# Fitting an antibody to a lysine-rich surface

Lysine and arginine pose a double problem for a binder: each has a charged tip on a greasy stalk. Which part should an antibody reach for? The question arises on a DNA-binding protein from an unclassified Okeania, where basic side chains lie among exposed backbone and hydrophobic residues.

Target sequence: MSRISKIQTKGKIDRQVYLKGTVESKAPFLETGAYELTDDTGSIWIFTKAELPEVGTEITIKGRISYQSIVVPELGNQDVGDFYVEEIERVEVENQNQEENEQQ

Starting antibody Fv: VH: EVQLVESGGGLVQPGGSLRLSCAASGFTDNNGWIHWVRQAPGKGLEWLGEIYPLIGRTDYADSVKGRFTISADTSKNTAYLQMNSLRAEDTAVYYCAREEQIGQFYTLGYWGQGTLVTVSS VL: DIQMTQSPSSLSASVGDRVTITCRASQDIYDELAWYQQKPGKAPKLLIYSASYLESGVPSRFSGSGSGTDFTLTISSLQPEDFATYYCQQDYGNPYTFGQGTKVEIK

A model of the two together, with the target as the first chain:
């Protein structure tokens, strides 16, 4: 289980990670959508083709780290882009008292 | 063989500038973060900053922000530490380091031998 | 910034002794802690990552424990080659920060 802040500071493009957090907001698109996943370390956008989860839901996902470059000519072609996650699999949290955790 | 080699250290006057190099070899790819860490004589370790060479993203410790700049040249598998406005307290051995390639890749498993920077009149 | 406090700052021990070094974080860092060994004139060498996992090639007499804010490095039977300075380091967040170090001297 990766902490969300680590993706922002140590993220590696195309690395697969497991994230757990609470859905803080969502943005639907035509065939896809995005939702903001938050843990106690930070927040990150998750892009998905699956049904968007309800705000306030706690979920665990498997995703792939990606990076969106945003080059601003007015800032001397500085890249103000950021990391995001593409959802591969939505893993439900079944029973918190009985869940066996995989150790890293 | 995986290896990091620092170079470019030496004697410099206060207010001067110096550029250190960190040459990386033997890694399976360039998909990793390069870190700079220094150690003043007889003192502990201080993290200075990092770079992700594939996109050039950096971060810095407050103690060096604005004076030091980290960059990378992926065609040479080399990261750089540009140090400006040097002060006596910047005297240290400067290491570059990289996270593990397998397992826990946030921890600094690879270190160079270090290069000495002396800032003195 | 997350401050890391090591104790003791130095210790002397005999070959075969059990040595314990502690490290305290100024906030919860979960298991995001590493231990390093540094011999004079050499770079730090990673011993323990994620609080308790032994790095490849490190002797099994080294072990780490703890979570949250309190962490311990243990050398179960001190050997002459273990004369060194030991550092803890949190990798929970930037900036990475190190403890002040513990110098282990052989009597």
């Amino acid at each position: 289980m990766s902490r969300i802040s680590k993706i922002q500071t140590k993220g590696k493009i195309d690395r697969q990670v497991y994230l757990k957090g609470t859905v803080e907001s969502k943005a639907p698109f035509l065939e896809t959508g995005a939702y903001e996943l938050t843990d106690d370390t930070g927040s990150i956008w998750i892009f998905t083709k699956a049904e968007l989860p309800e705000v306030g839901t706690e979920i665990t996902i498997k995703g792939r780290i990606s990076y969106q470059s945003i080059v601003v000519p007015e800032l001397g072609n500085q890249d103000v882009g950021d990391f995001y996650v593409e959802e591969i699999e939505r893993v439900e949290v079944e029973n918190q008292n009985q869940e066996e955790n995989e150790q890293q | 063989e995986v290896q990091l080699v620092e170079s470019g250290g030496g004697l410099v006057q206060p207010g001067g500038s110096l550029r250190l190099s960190c040459a990386a070899s033997g890694f399976t790819d360039n998909n990793g973060w390069i870190h700079w860490v220094r150690q003043a004589p007889g003192k502990g370790l201080e993290w200075l900053g990092e770079i992700y060479p594939l996109i050039g993203r950096t971060d810095y410790a407050d103690s060096v922000k604005g004076r030091f700049t980290i960059s990378a040249d992926t065609s040479k598998n080399t990261a750089y530490l540009q140090m400006n406005s040097l002060r006596a307290e910047d005297t240290a051995v400067y290491y570059c380091a990289r996270e593990e390639q397998i397992g826990q890749f946030y921890t600094l498993g690879y270190w160079g031998q270090g290069t000495l920077v002396t800032v003195s009149s | 910034d997350i401050q890391m406090t090591q104790s003791p700052s130095s210790l002397s021990a005999s070959v075969g002794d059990r040595v314990t070094i502690t490290c305290r974080a100024s906030q919860d860092i979960y298991d995001e802690l590493a231990w390093y060994q540094q011999k004079p004139g050499k770079a730090p060498k990673l011993l323990i990552y994620s609080a308790s996992y032994l790095e490849s090639g490190v002797p099994s007499r080294f072990s780490g424990s703890g979570s949250g804010t309190d962490f311990t490095l243990t050398i179960s039977s001190l050997q002459p080659e273990d004369f060194a300075t030991y550092y803890c380091q949190q990798d929970y967040g930037n900036p990475y920060t190190f403890g002040q170090g513990t110098k282990v001297e052989i009597k």

All structures and outcomes here are model predictions, untested by experiment. Numbering is sequential along each chain. Antibody residues carry VH or VL, and unprefixed residues belong to the target. Each candidate is built on and compared with the incumbent, the best design so far.

## Around target K10 and I13

Problem: VH W33 rests against T9, K10, K12 and F83 and hydrogen-bonds to the K10 and G11 backbone, while VH Y106 touches K6 and K10. What follows from VH W33->I with VH Y106->W?

Solution: The candidate comes out behind in the prediction. VH W106 adds a bond to the K10 backbone, but VH I33 touches only K10. Isoleucine probably cannot replace the indole's breadth and hydrogen bonding.

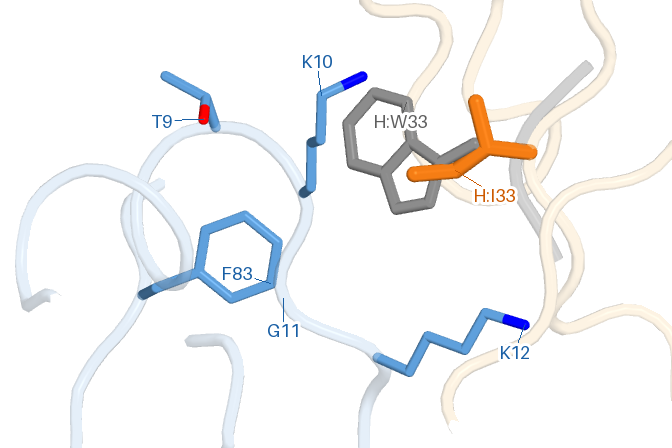
VH W33->I beside T9, K10, G11, K12 and F83, with the old side chain gray, the new one orange and target residues blue. Dashes in these pictures mark polar contacts in a single prediction; a bond that most other predictions lack is treated as absent in the text.

Problem: VL Y92 lies against R3, and VL N94 hydrogen-bonds to K10. How does VL Y92->I with VL N94->Y fare?

Solution: Predicted affinity decreases. VL I92 only grazes S5, VL Y94 meets T9, and the salt bridges from VH E50 to K10 and VH E99 to K12 disappear. Losing polar partners for K10 may be part of the cost.

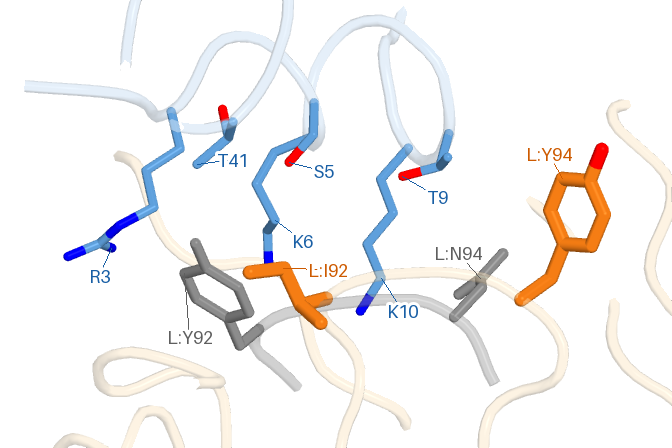
VL Y92->I and VL N94->Y near R3, S5, T9 and K10.

Problem: VH N31 bonds to the I13 backbone, and VH E99 pairs with K12. What happens with VH N31->S and VH E99->P?

Solution: The modelled interface deteriorates. Serine merely brushes K12, and proline finds no lasting partner. VH W33 and VH E50 also lose polar contacts with K10, perhaps because proline reshapes their surroundings.

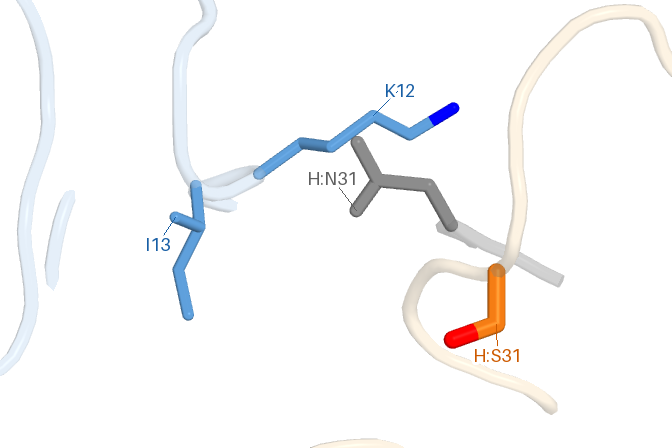
VH N31->S beside K12 and I13.

Problem: VH Y52 touches K12, I13 and F83 and bonds to the I13 backbone; VH F105 has no stable target contact. What about VH Y52->Q with VH F105->Y?

Solution: The pair is predicted to be severely damaging. No reliable binding arrangement emerges, so new contacts cannot be read. Removing the well-connected VH Y52 ring is the likelier cause.

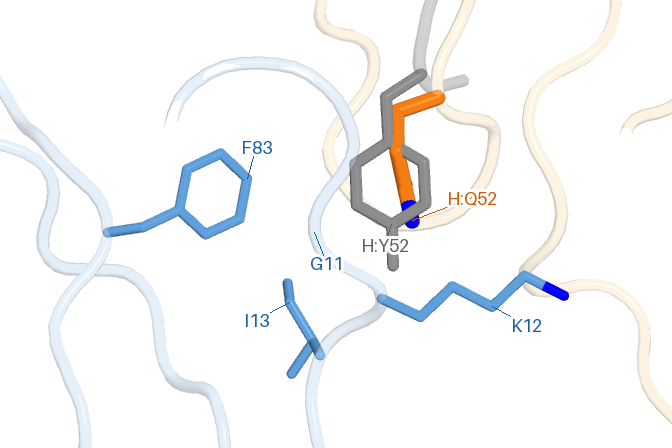
VH Y52->Q with G11, K12, I13 and F83.

Problem: K10 has a hydrogen bond with VL N94 and leans on VL Y96. How does the design respond to VL N94->Y with VL Y96->K?

Solution: It falls far behind in the prediction, and its placement on the target becomes uncertain. Putting a positive charge where a ring supported K10 plausibly causes repulsion.

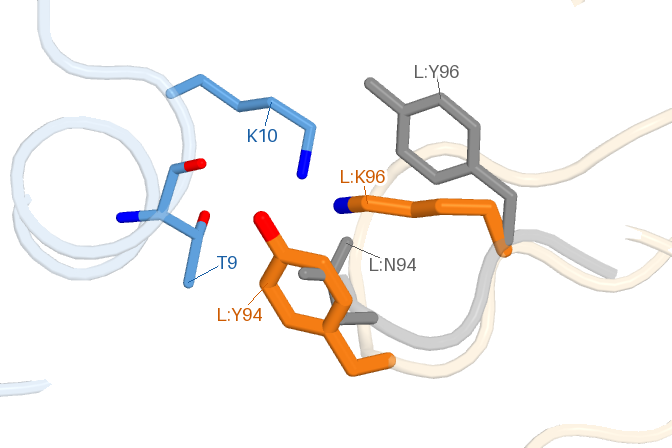
VL N94->Y and VL Y96->K near T9 and K10, overlaid on the incumbent's pose.

Problem: VH Y52 engages K12, I13 and F83, while VL N94 bonds to K10. What comes of VH Y52->E with VL N94->Q?

Solution: Predicted affinity decreases sharply, leaving no trustworthy geometry. Even beside a lysine, a carboxylate seems a poor replacement for a ring covering hydrophobic residues, although the longer amide may also contribute.

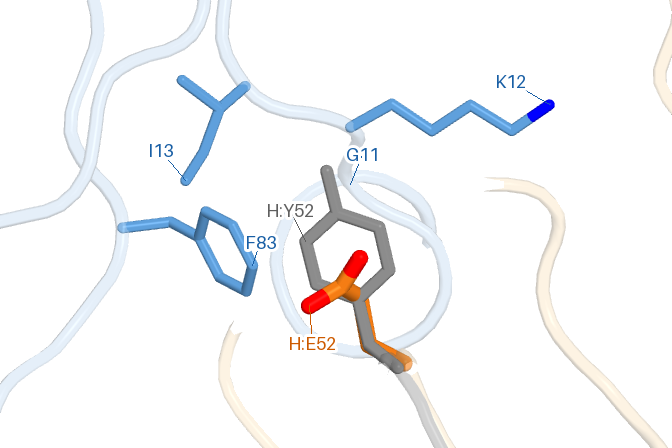
VH Y52->E near G11, K12, I13 and F83, overlaid on the incumbent's pose.

## CDR-H3 and its neighbours

Problem: VH Q101 grazes R15, and VH Y106 lies against K6 and K10. What do VH Q101->F and VH Y106->F do?

Solution: The modelled interface improves, and this candidate becomes the incumbent. VH F101 settles against R15, VH F106 keeps both lysines, and VH Q104 bonds to the Y18 backbone, though VH W33 loses some contacts. An aromatic face suits arginine's flat group, which may explain the gain, but neither substitution is tested alone.

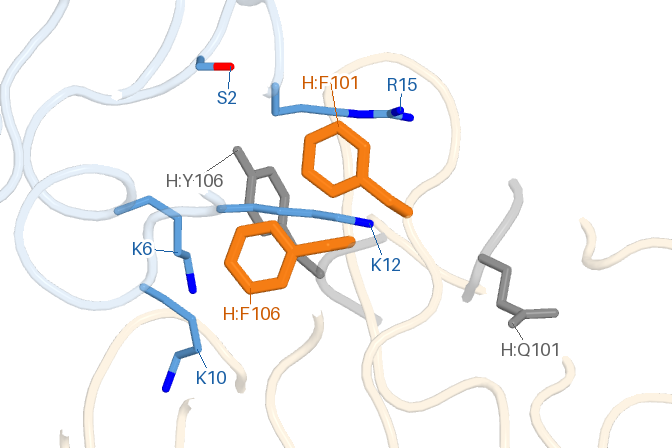
VH Q101->F and VH Y106->F among K6, K10, K12 and R15.

Problem: VH Y52 touches I13 and F83 and bonds to the I13 backbone; VH F101 covers R15. What if a hydroxyl changes places, through VH Y52->F and VH F101->Y?

Solution: The candidate comes out far behind in the prediction. VH F52 touches K12 and I13 but loses F83 and the backbone bond. VH Y101 keeps R15 and adds K12 and a bond to the K10 backbone, which apparently cannot make up for the missing VH Y52 hydroxyl.

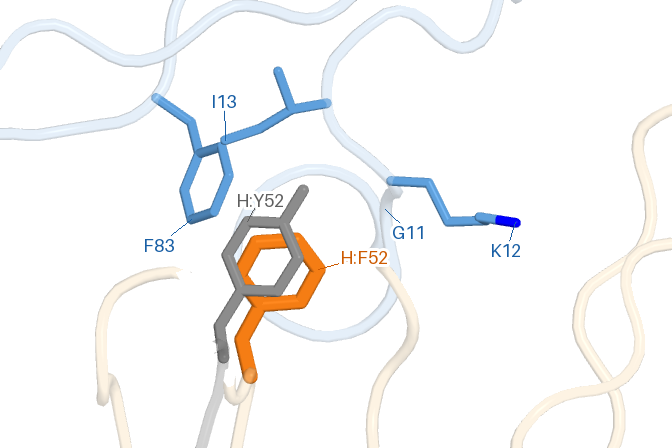
VH Y52->F beside G11, K12, I13 and F83.

Problem: VH F101 rests on R15, and VL D31 forms a salt bridge with R3. What is the effect of VH F101->L with VL D31->E?

Solution: The pair is predicted to be damaging. Both contacts survive, but VL E32 loses its salt bridge to K6. Leucine may fit arginine less well, or the longer acid may disturb its neighbour.

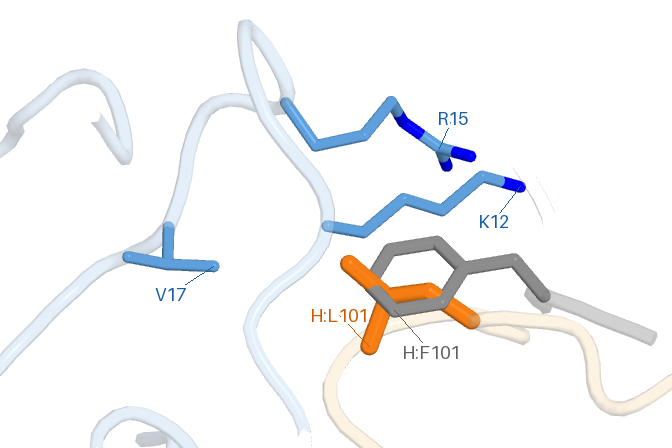
VH F101->L near K12, R15 and V17.

Problem: VH Y52 holds I13 and F83, while VH F106 meets K6 and K10. Where do VH Y52->N and VH F106->W lead?

Solution: The modelled interface deteriorates greatly. Tryptophan reaches K12 and I65 as well, but asparagine only skims G11 and F83, the antibody shifts, and VH W33 loses F83. Redistributing bulk probably upsets the overall fit.

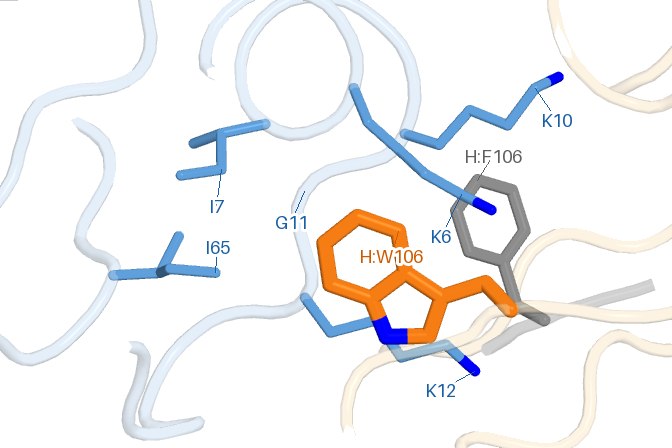
VH F106->W among K6, K10, K12 and I65.

Problem: VH N31 touches K12 and hydrogen-bonds to it and to the I13 backbone; the VL D91 backbone bonds to K6. How do VH N31->D and VL D91->E fare?

Solution: Predicted affinity decreases. VL E91 preserves its backbone bond, whereas VH D31 trades the asparagine's contacts for a K12 salt bridge. Well-placed hydrogen bonds may be worth more here than another charge pair.

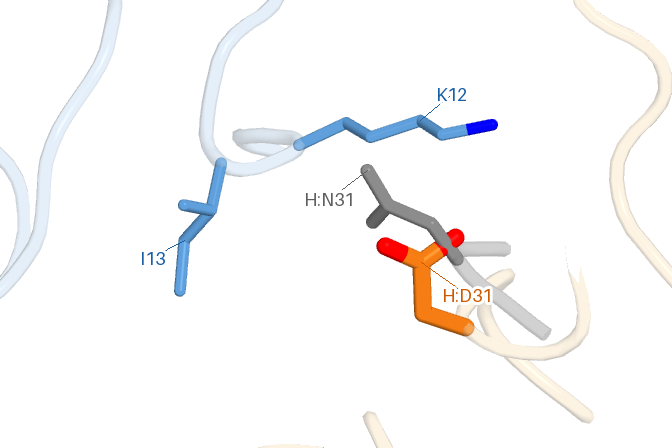
VH N31->D beside K12 and I13.

Problem: VH I55 nestles against Y67 and F83, and VL E32 forms salt bridges with R3 and K6. What results from VH I55->Y with VL E32->Y?

Solution: The prediction puts this candidate far behind, with no dependable docking geometry. Tyrosine cannot supply the acid's charge and may crowd the target's aromatic patch; either could be responsible.

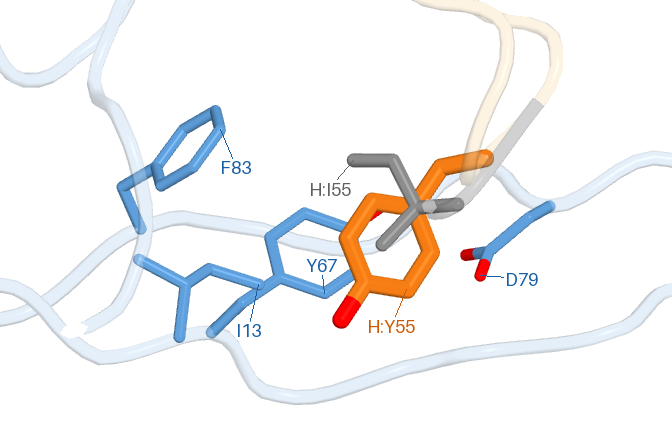
VH I55->Y near I13, Y67, D79 and F83.

## The VH loops along K10, K12 and R15

Problem: In the incumbent, VH E99 only brushes K10, and VH G32 makes no persistent target contact. What about VH G32->A with VH E99->L?

Solution: This pair is predicted to be advantageous and is carried forward. Leucine lies against K10, VH W33 regains its bond to the K10 backbone, and VH F101 reaches V17. With VH E50 already pairing with the lysine's charge, a hydrocarbon plausibly suits its stalk. Alanine stays out of contact but could help indirectly.

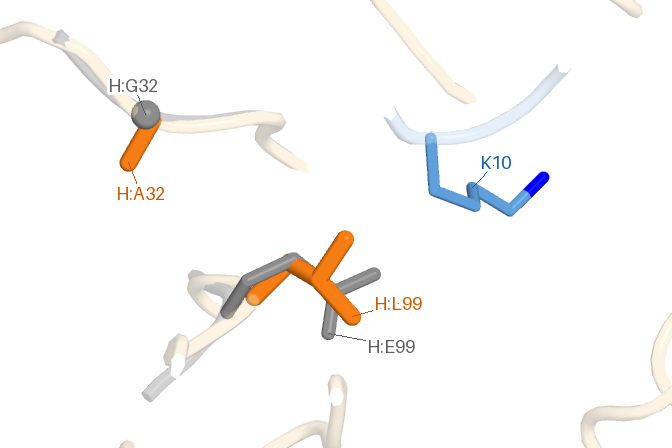
VH E99->L and VH G32->A with K10.

Problem: VH N31 and VH Y52 both bond to the I13 backbone, and between them touch K12, I13 and F83. What follows from VH N31->D with VH Y52->N?

Solution: The modelled interface deteriorates. Aspartate pairs with K12, asparagine scarcely reaches G11 and F83, and VH R57 gains a salt bridge to D82. The new charge pairs seem not to repay the lost grip on I13.

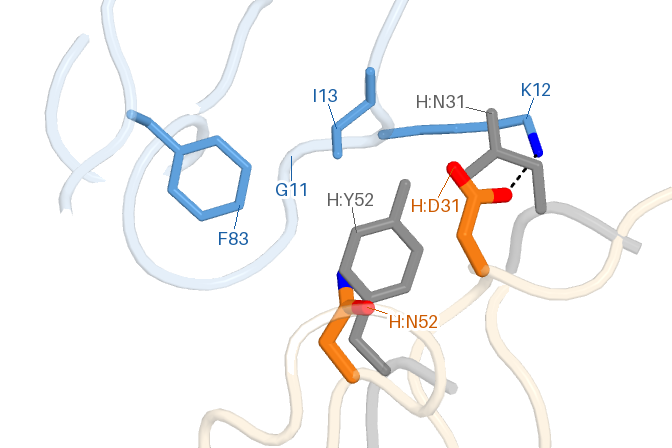
VH Y52->N and VH N31->D beside G11, K12, I13 and F83.

Problem: VH D29 forms a salt bridge with K12, and VH L99 lies along K10. What do VH D29->K and VH L99->V bring?

Solution: Predicted affinity decreases steeply. Both new residues only graze those lysines, and the salt bridge from VH E50 to K10 goes, along with bonds from VH N31 and VH W33 to the target backbone. Charge reversal and valine's shorter reach are both plausible causes.

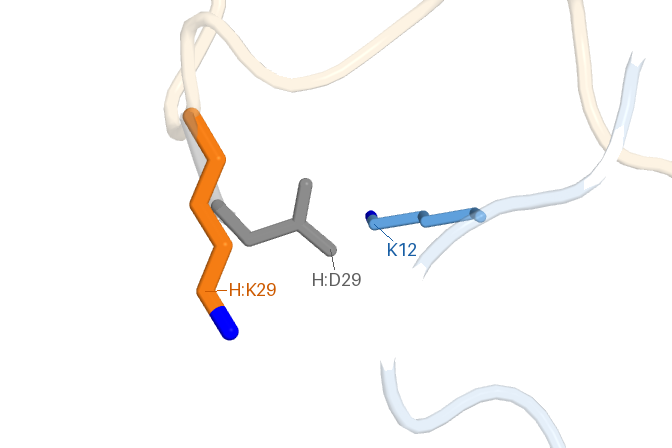
VH D29->K beside K12.

Problem: The VH G103 backbone bonds to R15, while VH F105 has no settled target partner. What happens with VH G103->D and VH F105->T?

Solution: The candidate comes out ahead in the prediction and becomes the incumbent. Neither new residue holds the target, so their own contacts do not explain the gain. Elsewhere some contacts go, but VH D29 pairs with R15, VH Q104 bonds to the Q16 backbone and VH F106 reaches K12, suggesting that the loop settles differently.

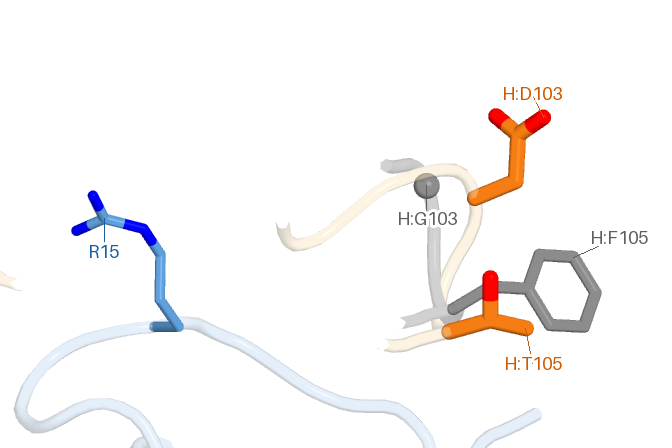
VH G103->D and VH F105->T with R15.

## The whole interface

This last incumbent is the best design, far ahead of the start in the prediction and with a confidently modelled interface. It carries VH G32->A, VH E99->L, VH Q101->F, VH G103->D, VH F105->T and VH Y106->F.

Final sequence: VH: EVQLVESGGGLVQPGGSLRLSCAASGFTDNNAWIHWVRQAPGKGLEWLGEIYPLIGRTDYADSVKGRFTISADTSKNTAYLQMNSLRAEDTAVYYCARLEFIDQTFTLGYWGQGTLVTVSS VL: DIQMTQSPSSLSASVGDRVTITCRASQDIYDELAWYQQKPGKAPKLLIYSASYLESGVPSRFSGSGSGTDFTLTISSLQPEDFATYYCQQDYGNPYTFGQGTKVEIK

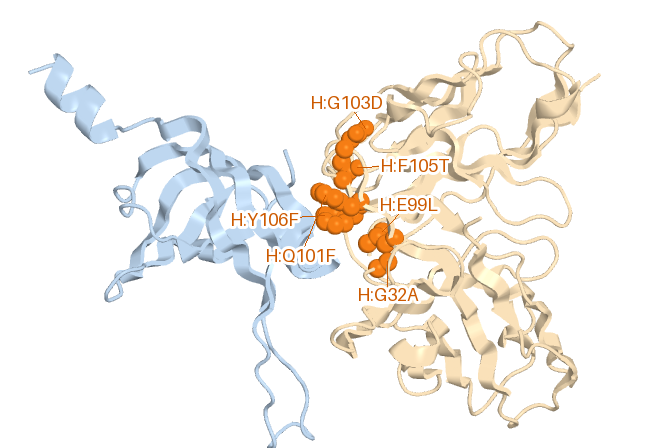
The final complex, with the target pale blue, the binder pale orange and side chains that differ from the start as orange spheres.

What does this target want? Because substitutions come in pairs, individual preferences remain inferences, but the predictions favor serving both parts of its basic side chains. Acids meet the charges: VH E50 at K10, VH D29 at R15, VL D31 at R3, and VL E32 at R3 and K6. Hydrophobic surfaces lie alongside: VH L99, VH F106 and VL Y96 around K10, and VH F101 against R15 and V17.

They also favor hydrogen-bonding aromatics at VH W33 and VH Y52, which hold the target backbone while covering F83, and an aliphatic VH I55 against Y67 and F83. Neutral amides complete the network, with VH N31 and VH Q104 bonding to backbone and VL N94 to K10.

The predictions discourage replacing VH W33 or VH Y52, adding positive charge near K10 or K12, putting tyrosine at VL E32 or VL N94, and giving up backbone hydrogen bonds for another salt bridge.